Nanobody variants against a Pseudomonas CdiA tRNA nuclease

The target is a tRNA nuclease CdiA C-terminal domain-containing protein from Pseudomonas.

Target sequence, possibly a single domain: MRINGELADVASPRTGSVGSVLMTINDKVKKQASSVVINLADSPLTINQVGDALSLKPVADLKTLYLMKNGEFKVIEVSKWQ

Starting nanobody, numbered sequentially rather than by an antibody scheme: EVQLLESGGGEVQPGGSLRLSCAASGFTDPILGMSWYRQAPGKQREWVSTISIFVGPQYAESVKGRFTISRDNAKNTLYLQMSSLRAEDTAVYYCATEVLVKYRFGGELDTYWGQGTLVTVKP

Here is the predicted structure of the unmutated complex.
Amino acid sequence: MRINGELADVASPRTGSVGSVLMTINDKVKKQASSVVINLADSPLTINQVGDALSLKPVADLKTLYLMKNGEFKVIEVSKWQ
Amino acid sequence: EVQLLESGGGEVQPGGSLRLSCAASGFTDPILGMSWYRQAPGKQREWVSTISIFVGPQYAESVKGRFTISRDNAKNTLYLQMSSLRAEDTAVYYCATEVLVKYRFGGELDTYWGQGTLVTVKP
């Protein structure tokens, strides 16, 4: 799918492991997505837990991360951190 | 000017049905998702249902199978079809819209809220 003209890919992980979520994000970027959407509805992780983990272990070539859980949304423009 | 106008609230007997509407107007930025929330007296506001551009409809466990969220994109109107209503569904229901603002720091989100519409389920 495209969001603001950027290619984006969506995942809905069930894991409670932030590391597994970061691996999922990295895999989607390797498949040429510049933006990733993570739907945490089925995960015990919070939006902040994923966002904080990304700050500590950035994913190369990721431009924008969209996070959503139970009506809450957050957007993180990762390219501005580098 | 951004507006969210909710309607369809009212009184209903247990087991009854209501359809809530939220007419959205004035949005110039992309809408990522639209949601229903509710707040009963003395309680915290609680998420009910969301429809987004990313995934299909999602529901809080307490309403799955009884409520259906939908959106008419041509009319930019959000709906909540409520059936099998129970006393615990009594609350003010709010429409919320999440909008992506491109030119704010960090690609920030603005959230817009409606005024709320009261649903009362009476025994």

All structures and outcomes here are computed predictions, not measurements, and real binding may differ.

Step 1. The mutation E98N changes a glutamate in the binder's CDR3 that rests against target F73. The variant ranks better than the start, and N98 is carried forward. Asparagine touches the same ring, so the gain may come from removing a negative charge beside a nonpolar surface.

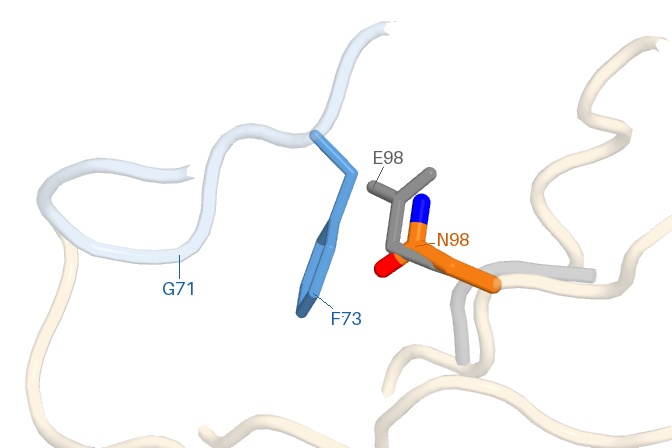
E98N near target G71 and F73, with the old side chain gray, the new one orange and target residues blue. Throughout, dashed lines are the polar contacts of just the one model drawn; the text goes by what most predictions agree on, which may be fewer bonds.

Step 2. L100F puts an aromatic ring in place of a CDR3 leucine that contacts target V75. The ranking is about level with the best design so far, and L100 stays. Phenylalanine reaches target E77 as well as V75, but binder L32 loses target Y66 and binder L109 loses target K74 and V75. These changes may cancel out.

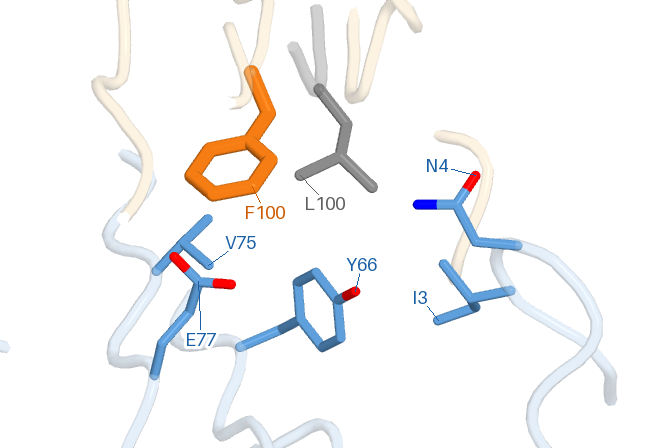
L100F with target I3, N4, Y66, V75 and E77.

Step 3. F54M replaces a CDR2 phenylalanine lying on a largely hydrophobic patch of the target's strands: M1, I3, V37, Y66, M68 and F73. This is a poorer predicted binder and is set aside. It cannot be placed reliably on the target, so any reason is tentative, but a flexible chain may cover the patch less well than a flat ring.

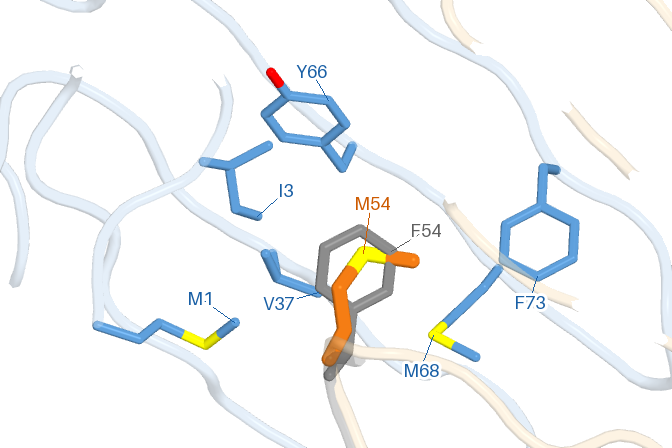
F54M with target M1, I3, V37, Y66, M68 and F73.

Step 4. G107S adds a small polar side chain in CDR3, where glycine only grazes target V75. The mutation is predicted to be advantageous and is kept. Serine hydrogen bonds to target E77 through both backbone and side chain, which probably helps anchor the loop.

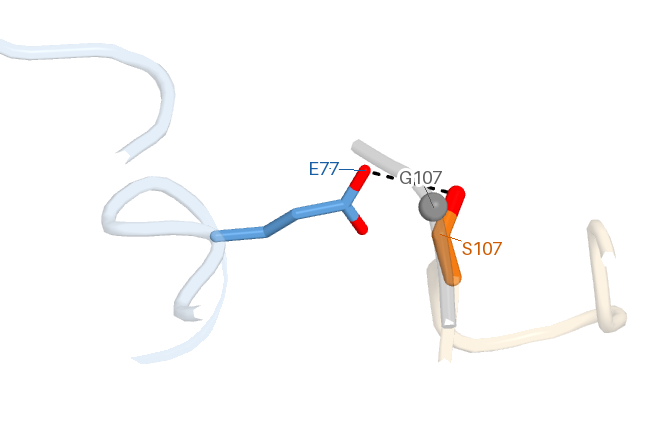
G107S beside target E77.

Step 5. F54I substitutes a branched aliphatic side chain for the CDR2 ring that spans the target's hydrophobic patch. The design ranks far worse, so F54 remains. No dependable bound structure emerges to explain this, though isoleucine may lack the necessary reach.

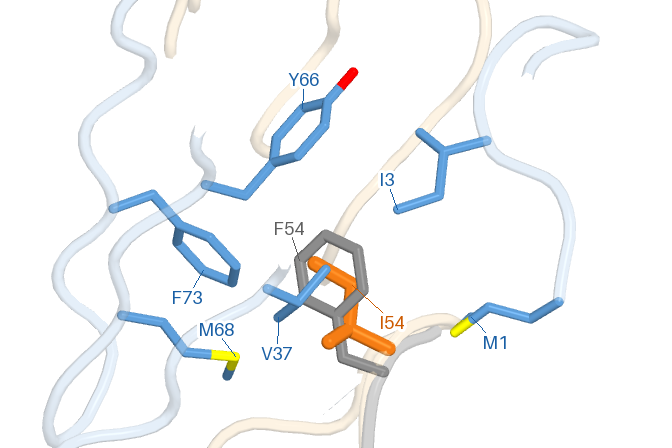
F54I among target M1, I3, V37, Y66, M68 and F73.

Step 6. L32G removes a CDR1 side chain that touches target Y66, while E108R reverses the charge of a CDR3 residue that skims target V75. Together they are predicted to be very damaging, and neither is kept. The binding geometry becomes uncertain. Lost packing, a looser loop or the new charge could be responsible, and this step cannot separate them.

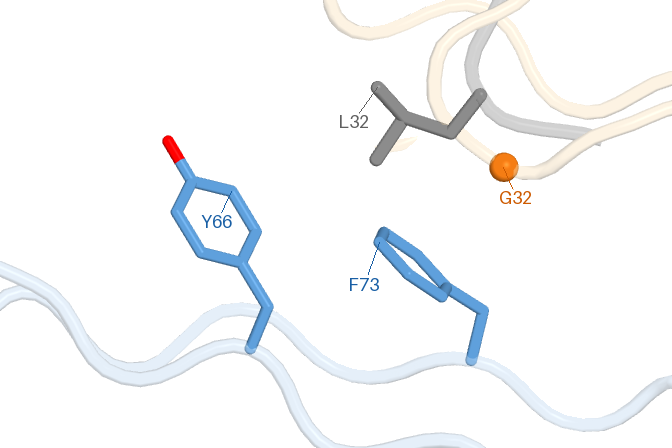
L32G near target Y66 and F73.

Step 7. V55M and Q58Y both alter CDR2, where the valine contacts target N39 and M68 and the glutamine hydrogen bonds to N39. The result is a much poorer predicted binder, and the pair is dropped. Methionine touches target V10 and N39 but not M68, while tyrosine bonds to N39 and adds target A41. The extra bulk may fit badly, but neither mutation can be blamed alone.

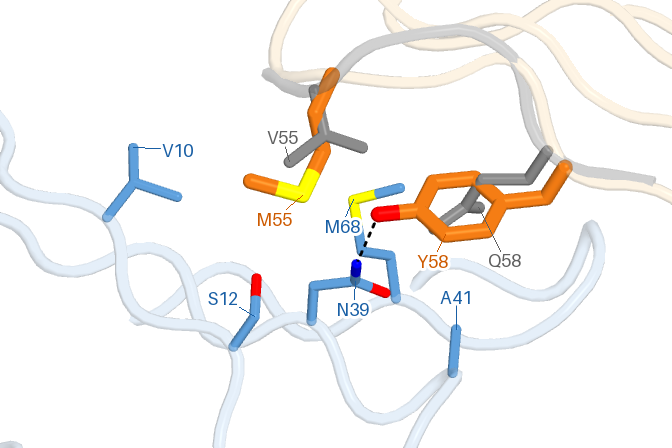
V55M and Q58Y with target V10, S12, N39, A41 and M68.

Step 8. G106D places an acid at a CDR3 position in marginal contact with target E77. The ranking hardly moves, and G106 stays. Aspartate only brushes target E77 and K80, while binder S107 settles against target V75 and E77. Position 106 seems too peripheral for this change to matter much.

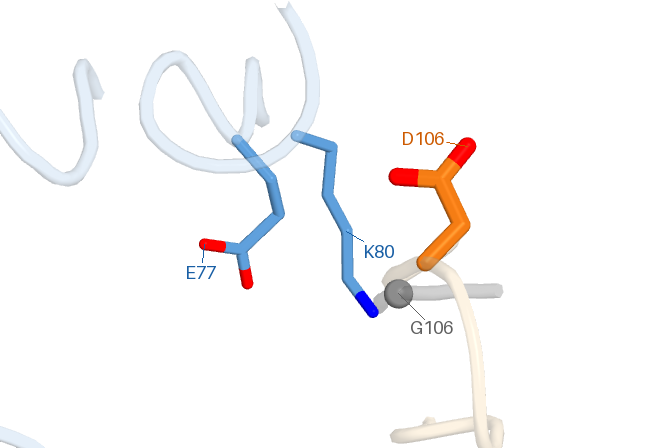
G106D near target E77 and K80.

Step 9. L109Q swaps in a polar amide for the CDR3 leucine lying along target F73, K74 and V75. It is predicted to be tolerated, without a gain, so L109 remains. Glutamine keeps only the F73 contact, and binder L32 and L100 both lose target Y66. New contacts from binder L32 to target F73 and binder S107 to target E77 may compensate.

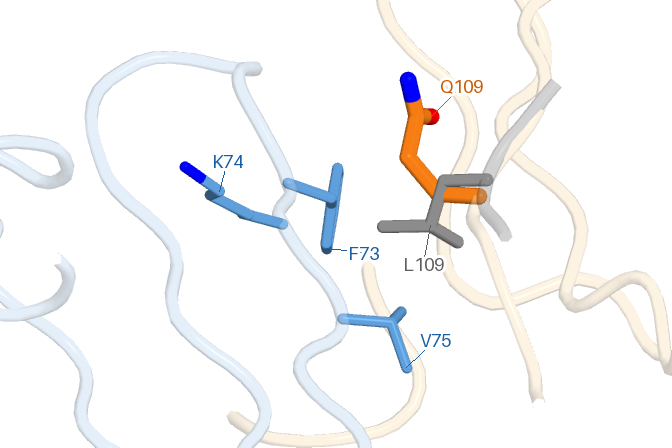
L109Q beside target F73, K74 and V75.

Step 10. S52F greatly enlarges a CDR2 residue that touches target F73. The variant ranks about the same and is not adopted. The new ring meets target V37, M68 and F73, while binder F54 gives up target V37, Y66 and M68 and gains R2. Binder L32 and I53 also reach target I3. The ring appears to take over part of F54's role with no net benefit.

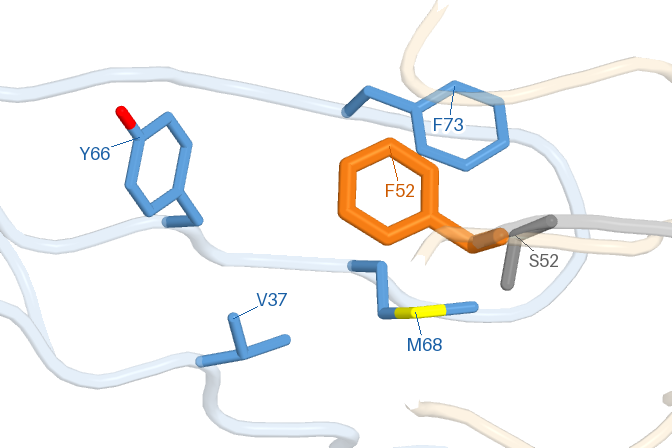
S52F with target V37, Y66, M68 and F73.

Step 11. S52M replaces the same serine, next to target F73, with a long, flexible side chain. This design ranks far worse, and S52 is retained. Its position on the target is unresolved, so contacts offer no explanation. Size alone is an unlikely cause, since phenylalanine is tolerated.

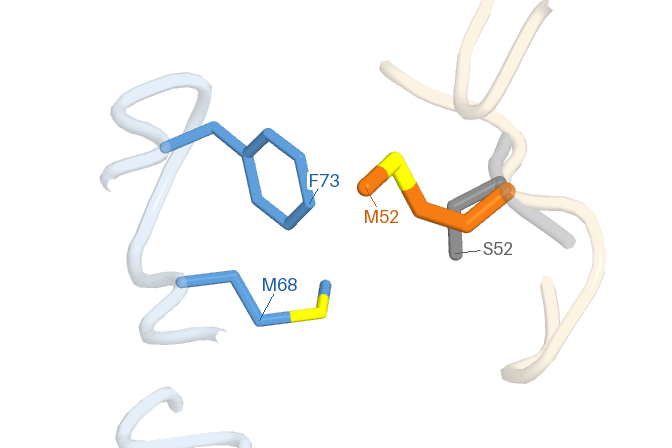
S52M near target M68 and F73.

Step 12. N98L exchanges the CDR3 amide against target F73 for a hydrophobic group of similar size. The mutation is predicted to be damaging and is discarded. Leucine still touches F73, and binder K102 gains target N4, but binder L32, S52 and L100 lose target Y66, F73 and V75, respectively. A neutral polar residue may suit the surrounding packing better than either leucine or an acid.

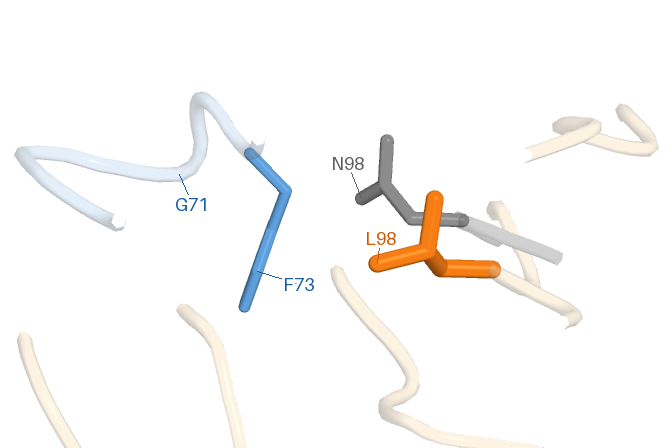
N98L near target G71 and F73.

Step 13. S107H brings an imidazole ring to the CDR3 position where serine hydrogen bonds to target E77. It gives a better predicted binder, which becomes the best design so far. Histidine preserves the backbone and side-chain bonds and also lies against E77. This added packing plausibly outweighs the contact that binder L100 loses with target Y66.

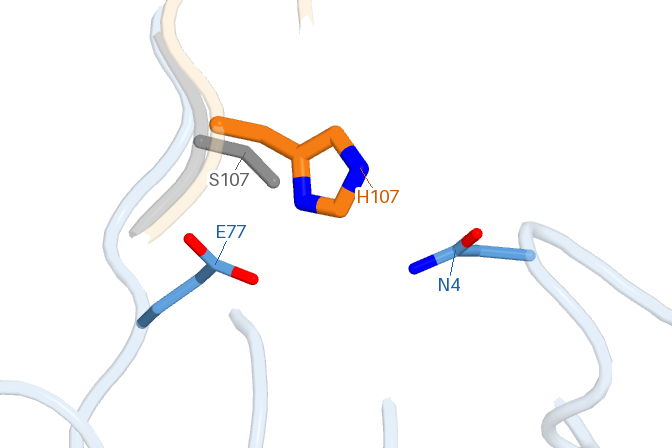
S107H with target N4 and E77.

Step 14. H107I and L109V change CDR3 together, replacing the histidine bonded to target E77 and the leucine on target F73, K74 and V75. The pair ranks better, and both are carried forward. Isoleucine gives up the side-chain hydrogen bond, keeps the backbone one and rests on target V75 and E77, while valine retains leucine's partners. Binder L100 regains target Y66, and binder L32 shifts from Y66 to target F73. Improved nonpolar packing is a likely reason, though neither mutation is tested alone.

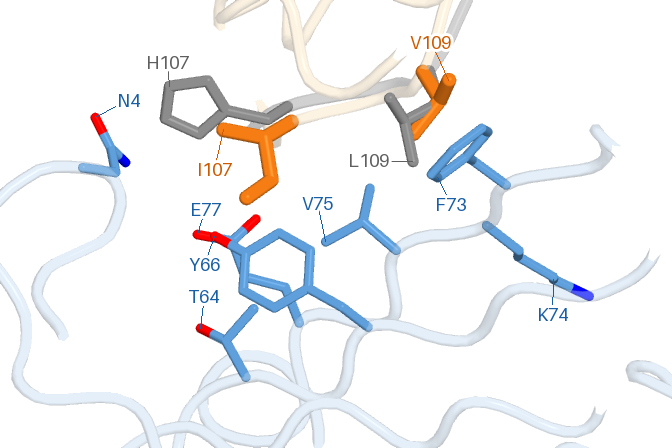
H107I and L109V with target N4, T64, Y66, F73, K74, V75 and E77.

Step 15. F54I is tried again, now with the altered CDR3, where phenylalanine still covers the same hydrophobic patch. It ranks worse than the best design so far and is not kept. Isoleucine touches target M1, V10, V37 and M68 but misses I3, Y66 and F73. Binder V55 loses target N39 and M68, and a new hydrogen bond from binder T50 to the target G71 backbone apparently cannot make up the difference.

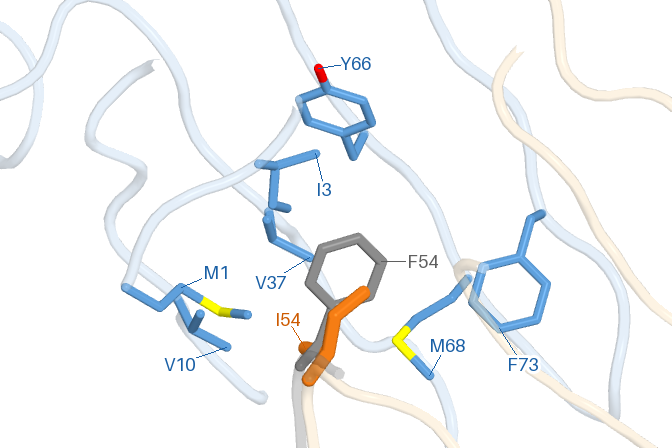
F54I with target M1, I3, V10, V37, Y66, M68 and F73.

Step 16. F54L trades the ring on that patch for leucine, which branches farther from the backbone than isoleucine. The variant is a far poorer predicted binder, so F54 stays. Leucine holds target I3, V37, M68 and F73 but loses M1 and Y66. Hydrophobicity without the ring's breadth seems insufficient.

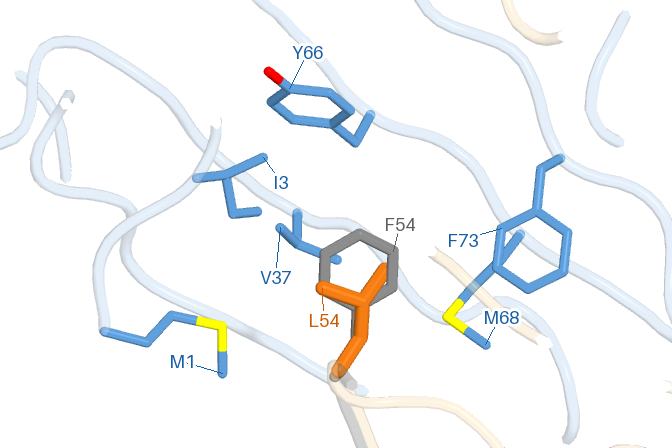
F54L among target M1, I3, V37, Y66, M68 and F73.

Step 17. L32T puts a shorter, more polar residue in place of the CDR1 leucine now touching target F73. The change is predicted to be highly damaging and is rejected. Threonine scarcely reaches F73, binder F54 loses target Y66 and binder L100 loses target V75, although binder T50 gains a hydrogen bond to the target G71 backbone. Leucine may support the neighbouring loops as well as making its own contact.

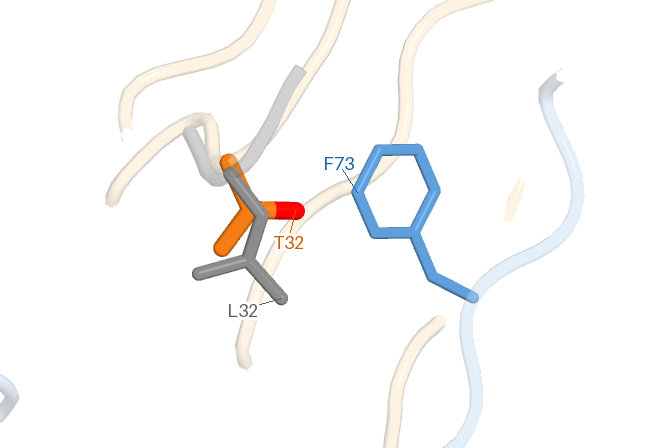
L32T beside target F73.

Step 18. In CDR2, S52N replaces the serine against target F73, and F54Y adds a hydroxyl to the ring on the hydrophobic patch. The design ranks far worse, and both mutations are dropped. Asparagine only grazes target M68 and F73, and tyrosine retains just target M1 and I3. Binder V55 loses target M68, while binder T50 bonds to the target G71 backbone and binder Q58 reaches target A41. Added polarity may disfavor this surface, but the individual effects are unknown.

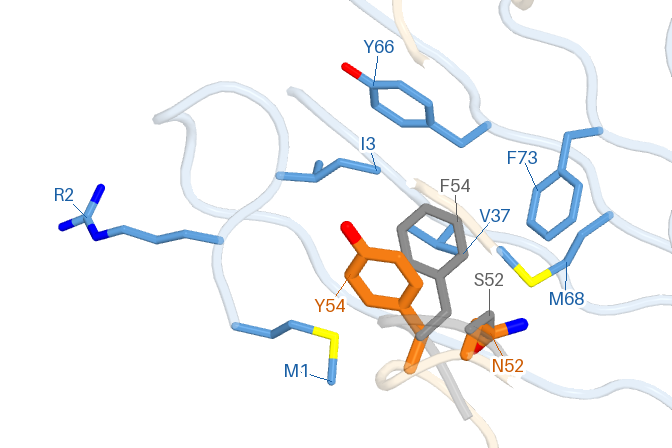
S52N and F54Y with target M1, R2, I3, V37, Y66, M68 and F73.

Step 19. G33M adds a long side chain in CDR1, where glycine makes only faint contact with target F73. The result is a poorer predicted binder, and G33 stays. Methionine reaches target M68, G71 and F73, and binder I107 gains target Y66. However, binder T50 and S52 lose target F73 and binder F54 loses target Y66, suggesting that methionine crowds out existing contacts.

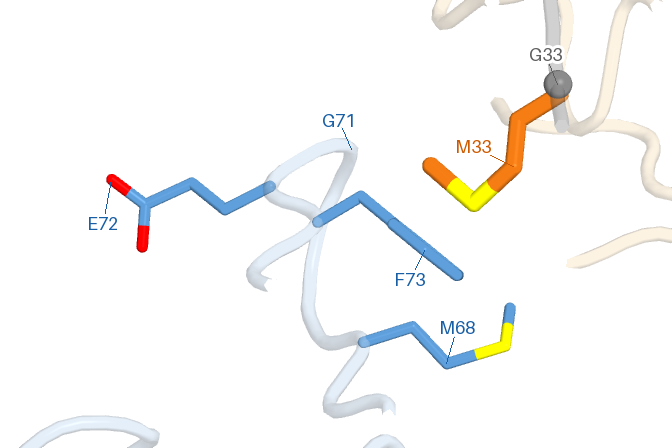
G33M with target M68, G71, E72 and F73.

The best design overall comes from step 14. It differs from the start by E98N, G107I and L109V, and ranks far better.

Final sequence: EVQLLESGGGEVQPGGSLRLSCAASGFTDPILGMSWYRQAPGKQREWVSTISIFVGPQYAESVKGRFTISRDNAKNTLYLQMSSLRAEDTAVYYCATNVLVKYRFGIEVDTYWGQGTLVTVKP

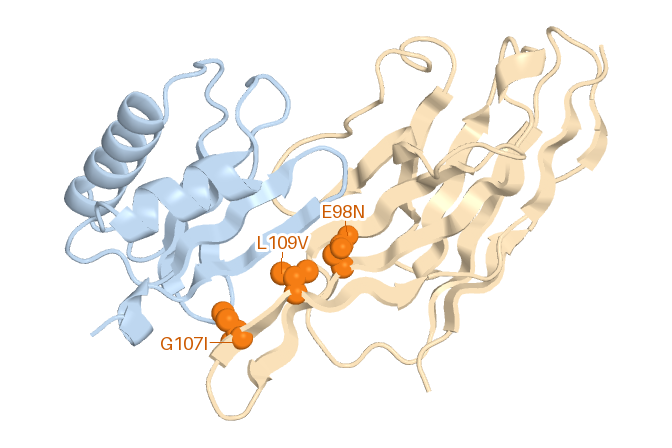
The final complex, with the target pale blue, the binder pale orange and side chains that differ from the start as orange spheres.

The predictions favor a binder that covers the hydrophobic face of the target's strands around F73. Phenylalanine at binder position 54 is central, outranking methionine, isoleucine and leucine. Around target F73, they favor leucine at binder position 32, glycine at 33 and neutral, polar asparagine at 98, with serine sufficient at 52. In CDR3, they favor a residue at 107 that lies against target E77 and hydrogen bonds to it through the backbone, with binder I107 and V109 the best combination tried. Binder positions 100, 106 and 109 tolerate some change.

The modelled interface also includes binder W47 against target N70, binder V55 against target N39 and M68, and hydrogen bonds from binder Y37 to the target G71 backbone and from binder Q58 to target N39. On the binder, the predictions argue against replacing F54, shortening L32, putting methionine at 33 or 52 or leucine at 98, and enlarging 55 and 58 together. A larger side chain is not expected to help merely because it reaches more of the target, since its neighbours may lose their own contacts.